Mutations in a minibinder against a Calditrichota ATPase domain protein

The target is a histidine kinase-like ATPase domain-containing protein from Calditrichota.

Target sequence: MGDIVRFHVPCKIEYTNMVEDFSELISNYLMIDPDERKKIAQHLRAVINEVFINIVNHSNTSAIDEMVRFQFEMDMNFIVISIFDYGPGFQAESHYPPYPPYLLGKKYPLNRVLDGLVSYKILDPFTVSFIFEENIGSEIDFENKEHILRDHGLGLSIITKLMDQVTYSYLGEGRFDWKLVKQLSAFQTKE

Starting binder sequence: MNFSEEEERWLRSYYRMLRKPQARLAELENSPDADSPENQKKIKELKKEIKLIEEGIQEIIEKNQ

Folding the sequences together gives this model.
Amino acid sequence: MGDIVRFHVPCKIEYTNMVEDFSELISNYLMIDPDERKKIAQHLRAVINEVFINIVNHSNTSAIDEMVRFQFEMDMNFIVISIFDYGPGFQAESHYPPYPPYLLGKKYPLNRVLDGLVSYKILDPFTVSFIFEENIGSEIDFENKEHILRDHGLGLSIITKLMDQVTYSYLGEGRFDWKLVKQLSAFQTKE
Amino acid sequence: MNFSEEEERWLRSYYRMLRKPQARLAELENSPDADSPENQKKIKELKKEIKLIEEGIQEIIEKNQ
């Protein structure tokens, strides 16, 4: 059982610096080697900023006067970050949640960037998982560079590179959960 | 009827998520202003969500008959 911290801000771009400052503050409490905290803080700040900006710019959260809600769960083994938004969700193969069963167990390409591929997998009718796979660069078609580099504003390549698990789950009533997991075991003080 | 472990998780997710839309639909349909354009739009959206969940359930059941 880890410690839980909750933080809520208005769904407005002018709160971006506050969100970044809070991300750095939370990182000071991670139970990891102090020499690793700065690097992990920079990663968390980048990831949280990408998710927050996407929520402000592309979700229905502001339009319905809801706050952006953050939940951090922390222990020695991992940090779990939940960031809640509202909207239609992620469209997987022409479907919003509830996803149909024929998507079960399949992995789909989403975005090719210069250093890898972002893919998704439907885990249950309400949950998509995003993953990044490095070193598929021999398959990069430079004539399609504009299409490959276009990341529709979600920043998923950054998020999936820096986090160990990334899911986006429909919770009902228009509400969604960006759940981001970072394993901390590799950053413990070595003896 | 024998479902895979993965199909059982999907079925549980569908049944769990069906409860709130069904209750909300009943509430709206029994309200005094059920016929208002705003509430009719909400009713239509709830019925669509419920139908999609029920179709997903049925697809899994039929695959395993």

All structures and mutation effects here come from computational prediction, not from measurement.

1. Q: Is the binder variant p.Trp10Leu worth pursuing for binding? A: No, it is predicted to bind worse than the starting design, which remains the incumbent. Trp10, in binder helix 1, rests against target Pro100, Pro101, Leu104, Ile122, Asp124 and Pro125 and hydrogen-bonds to the Leu123 backbone. With leucine, the binder cannot be placed reliably. The smaller side chain probably cannot span this surface, and it has no hydrogen-bond donor.

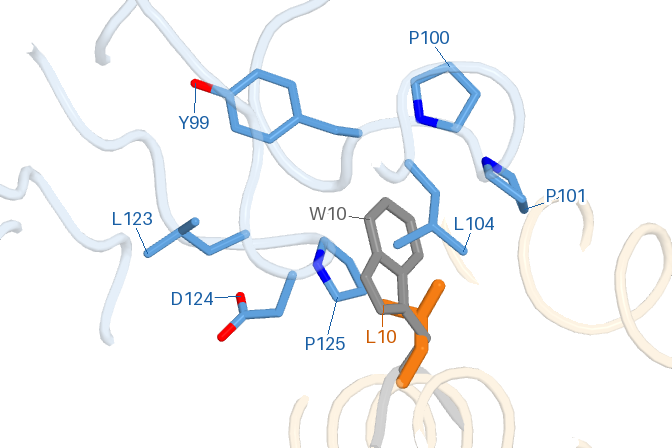
Binder mutation p.Trp10Leu overlaid on the earlier pose, with the old side chain gray, the new one orange, and target residues including Pro101, Leu104, Leu123 and Pro125 blue. In every panel, a dashed line is a polar contact in that particular model; only those that persist from model to model count as bonds in the text.

2. Q: Is predicted binding better after p.Met17Leu, or not? A: It is worse, so the incumbent stands. Met17 in binder helix 1 contacts target Phe126 and Leu171, whereas the leucine variant has no dependable bound arrangement. Both residues are hydrophobic, which suggests that methionine's flexible, unbranched shape matters here.

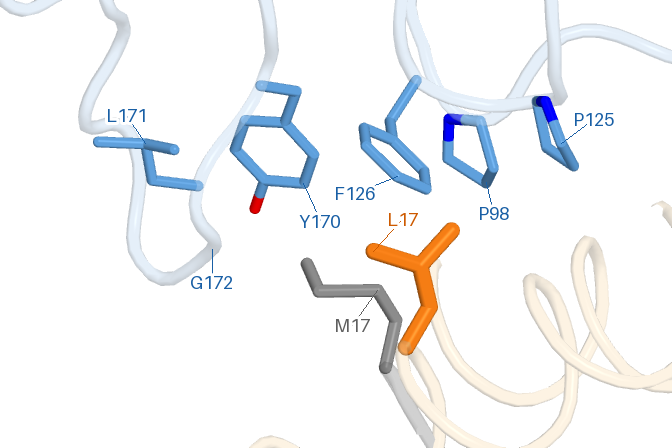
The p.Met17Leu site, with target residues including Phe126, Tyr170 and Leu171.

3. Q: How does p.Gly56Ser affect the binder's recognition of the target? A: Predicted recognition suffers, and glycine stays. Gly56 in binder helix 2 only grazes target Pro101. Serine leaves the binder's placement uncertain, perhaps because there is little room for a side chain beside that proline ring.

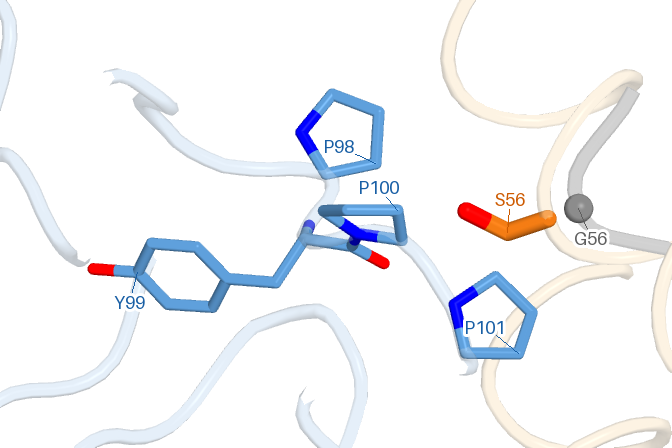
An overlay of p.Gly56Ser on the earlier pose, with target Pro98, Tyr99, Pro100 and Pro101.

4. Q: Is the p.Glu59Asp variant expected to keep, gain or lose binding? A: It is expected to lose binding relative to the incumbent and is dropped. Glu59 in binder helix 2 lies against target Pro101, but aspartate yields no convincing complex. The charge is conserved, so the missing methylene may be needed to reach the ring.

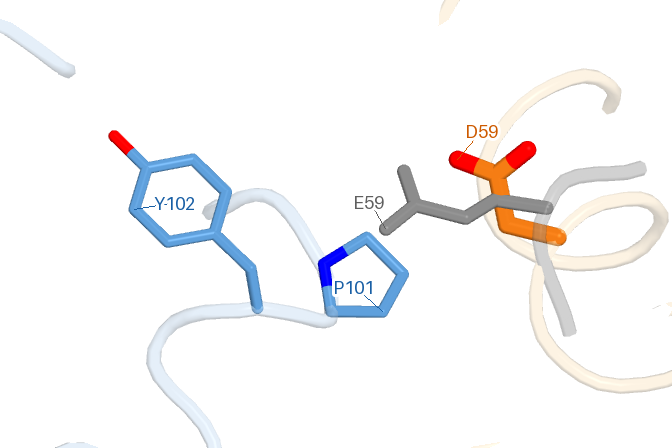
The p.Glu59Asp site, with target Pro101 and Tyr102.

5. Q: Suppose p.Leu52Tyr is introduced. What happens to binding? A: Predicted binding decreases, and leucine is retained. Leu52 in binder helix 2 meets Pro98 in a target loop, a pairing of nonpolar surfaces. The tyrosine variant has no trustworthy docked position; its larger, rigid ring may fit poorly here.

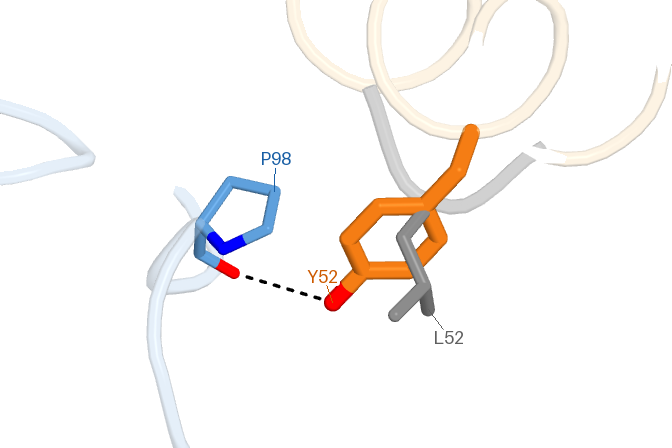
A close view of p.Leu52Tyr and target Pro98.

6. Q: Is p.Leu52Lys, at the same position, worth pursuing for binding? A: No, modelled binding is worse, and the incumbent is unchanged. Leucine's contact with target Pro98 gives way to an uncertain complex. Lysine brings a charge that proline cannot complement. Together with step 5, this suggests a preference for a compact aliphatic side chain.

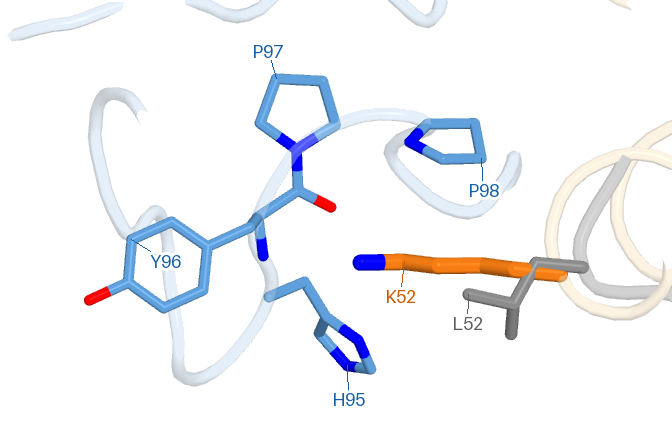
An overlay of p.Leu52Lys on the earlier pose, with target His95, Tyr96, Pro97 and Pro98.

7. Q: Is binding better after p.Trp10Val, or not? A: It is predicted to be worse, so tryptophan stays. Valine gives no reliable pose to replace the one in which Trp10 bridges target Leu104 and Pro125. As in step 1, hydrophobicity alone seems insufficient without the broad indole ring or its hydrogen bond. Valine is also less suited to a helix.

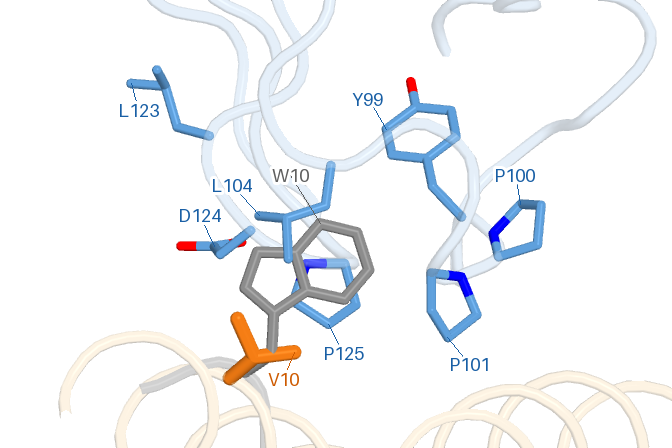
An overlay of p.Trp10Val on the earlier pose, with target residues including Leu104, Leu123, Asp124 and Pro125.

8. Q: What effect does p.Gly56Ala have on target recognition? A: Recognition suffers in the prediction, and the mutation is discarded. Glycine's glancing approach to target Pro101 is replaced by a poorly defined complex. Alanine normally favors helices, yet it fares worse, as serine does, so even a methyl group may crowd this spot.

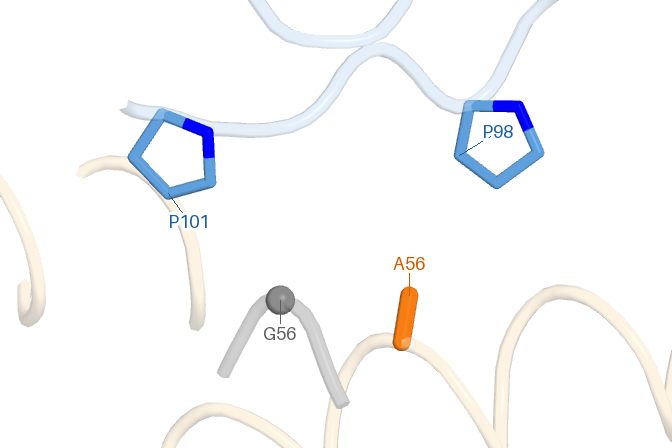
The p.Gly56Ala site, with target Pro98 and Pro101.

9. Q: Should the p.Glu7Arg variant be expected to keep, gain or lose binding? A: A loss is predicted, leaving the incumbent in place. Glu7 in binder helix 1 merely brushes target Leu104, yet the arginine variant cannot be positioned with confidence. Charge reversal could matter, but so faint a contact does not explain the result.

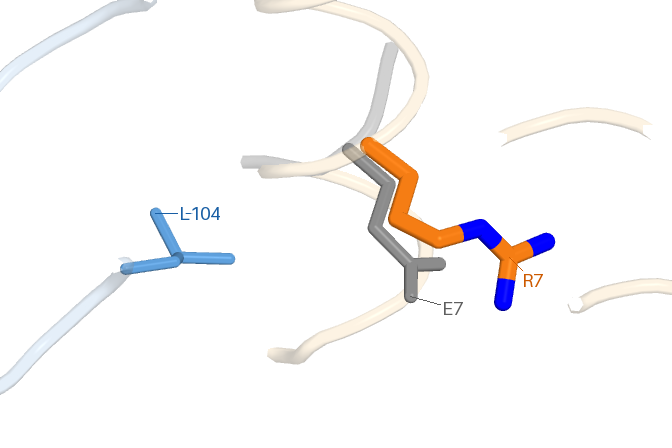
A close view of p.Glu7Arg and target Leu104.

10. Q: If p.Glu7Ser is introduced, what happens to binding? A: Computed binding decreases, and glutamate is kept. Serine also leaves the complex uncertain, although the original contact with target Leu104 is marginal. Since both a small neutral residue and a large positive one do worse, glutamate may contribute through its charge or by supporting the helix.

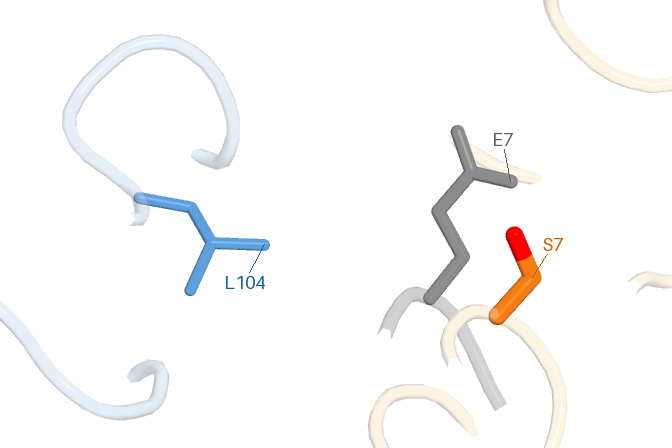
A close view of p.Glu7Ser and target Leu104.

11. Q: Is the p.Pro21Arg variant worth pursuing for binding? A: Yes, it is predicted to bind better and becomes the incumbent. Pro21 in binder helix 1 has no persistent target contact, while arginine hydrogen-bonds to the backbone of target Leu171 and touches Gly172. Elsewhere, binder Tyr14 gains contact with target Pro101, and binder Arg24 meets target Glu173 in a salt bridge, although binder Met17 loses target Leu171. The benefit could come from the new contacts, from removing a helix-disrupting proline, or both.

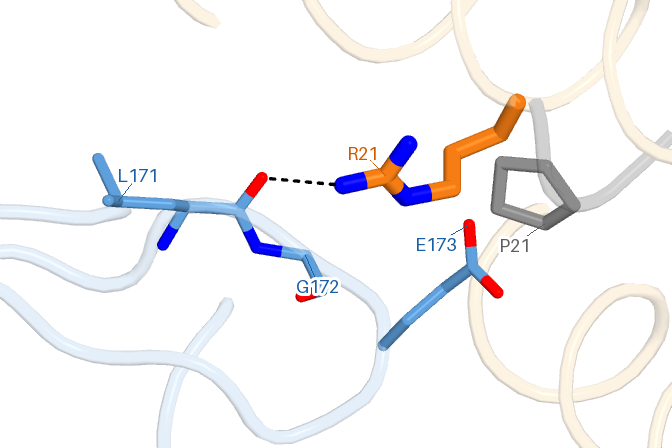
The p.Pro21Arg site, with target Leu171, Gly172 and Glu173.

12. Q: Is predicted binding better after p.Ile60Ser, or not? A: It is far worse than that of the new incumbent, which keeps isoleucine. Ile60 in binder helix 2 sits against Pro101 in a target helix, and serine leaves no credible bound pose. A small polar group probably cannot replace the nonpolar cover that isoleucine gives the ring.

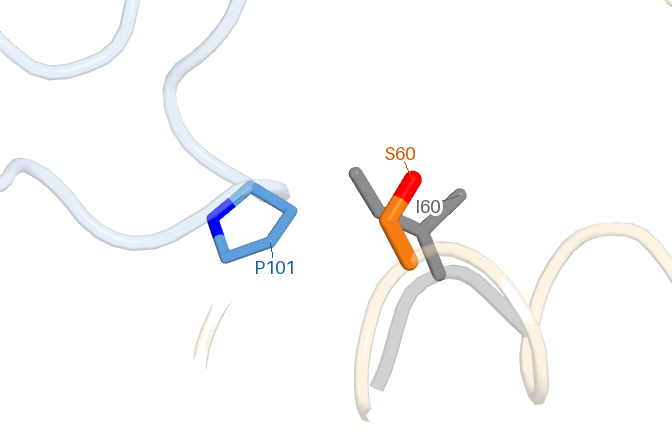
A close view of p.Ile60Ser and target Pro101.

13. Q: How does p.Met17Arg change the binder's recognition of the target? A: Predicted recognition suffers greatly, and methionine stays. Arginine preserves methionine's contact with target Phe126 and adds a hydrogen bond to the Tyr170 backbone, but binder Trp10 loses its packing against target Leu123. The cost of putting a charge on a hydrophobic patch may outweigh the added bond. With step 2, this points to a need for both flexibility and nonpolar character.

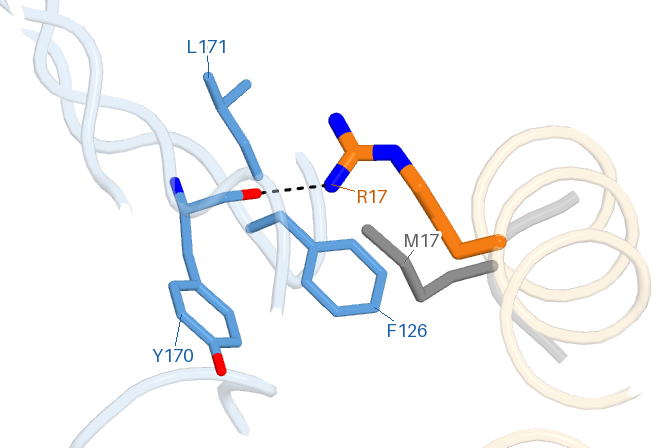
The p.Met17Arg site, with target Phe126, Tyr170 and Leu171.

14. Q: Is the p.Glu6Ile variant expected to keep, gain or lose binding? A: It is expected to lose binding and is not carried forward. Near the start of binder helix 1, glutamate and isoleucine both lean on target Leu104. The contacts do not account for the decline, but a hydrophobic neighbor clearly does not guarantee that a hydrophobic mutation helps.

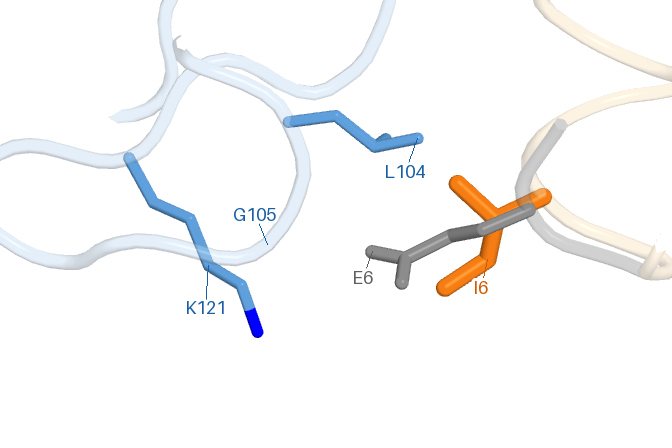
The p.Glu6Ile site, with target Leu104, Gly105 and Lys121.

15. Q: Suppose p.Glu6Asp is introduced. What happens to binding? A: Predicted binding increases, and Asp6 joins Arg21 in the incumbent. Unlike glutamate, which touches target Leu104, aspartate makes no lasting target contact. Binder Trp10 also loses its packing against target Pro100, Pro101 and Ile122. These losses do not explain the gain. Given step 14, a short acidic residue may simply suit this end of the helix.

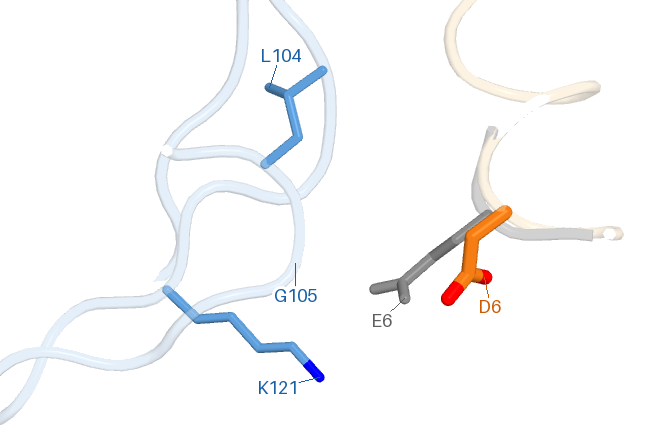
The p.Glu6Asp site, with target Leu104, Gly105 and Lys121.

16. Q: Is the p.Arg21Ala variant worth pursuing for binding? A: Yes, it is predicted to bind far better and replaces the incumbent. Alanine gives up arginine's hydrogen bond to the target Leu171 backbone and has no stable target contact of its own. However, binder Lys20 now bonds to that backbone, binder Met17 regains Leu171, and binder Tyr14 gains target Phe126. Alanine plausibly supports the helix better than proline while leaving its neighbors more room than arginine does.

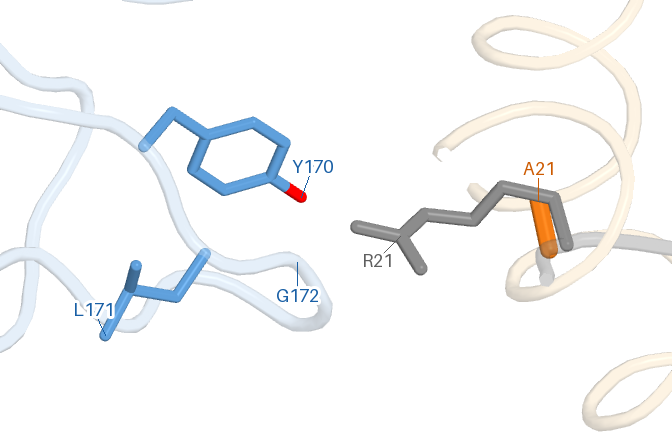
The p.Arg21Ala site, with target Tyr170, Leu171 and Gly172.

The best design overall is the incumbent after step 16, which differs from the start by p.Glu6Asp + p.Pro21Ala. Its predicted binding is far better than the starting design's, and its interface is modelled with confidence.

Final binder sequence: MNFSEDEERWLRSYYRMLRKAQARLAELENSPDADSPENQKKIKELKKEIKLIEEGIQEIIEKNQ

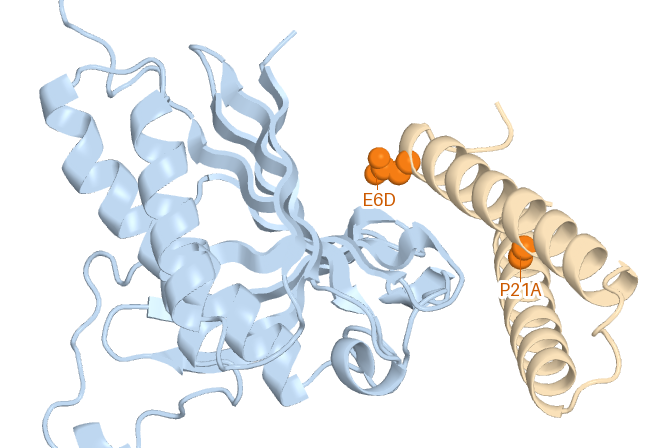
The whole final complex, with the target pale blue, the binder pale orange and the side chains from p.Glu6Asp + p.Pro21Ala as orange spheres.

Against this target, the predictions favor a binder that covers proline-rich and aromatic surfaces while hydrogen-bonding to the target backbone. In helix 1, position 10 favors tryptophan, which spans target Leu104, Asp124 and Pro125 and bonds to the Leu123 backbone. Position 17 favors flexible, nonpolar methionine against target Phe126, Tyr170 and Leu171. In helix 2, aliphatic Leu52 meets target Pro98, while nonpolar Ile60 and the long side chain of Glu59 meet target Pro101, with glycine preferred nearby at binder position 56.

Other binder residues contribute to the modelled interface, though no step tests their replacement. Tyr14 lies against target Pro101, Pro125 and Phe126 and bonds to the Tyr99 backbone. Binder Ile53 contacts target Pro98 and Phe126, and binder Ser13 touches target Asp124. Binder Arg9 and Lys20 bond to the backbones of target Leu123 and Leu171, respectively, binder Glu49 bonds to target Tyr170, and binder Arg24 pairs with target Glu173.

The predictions also favor residues with little or no direct contact: aspartate at binder position 6, glutamate at 7 and small, helix-forming alanine at 21. They argue against shrinking Trp10 or Glu59, branching or charging position 17, placing a ring or charge at 52, adding a side chain at 56, making 60 small and polar, using isoleucine at 6, or leaving proline at 21.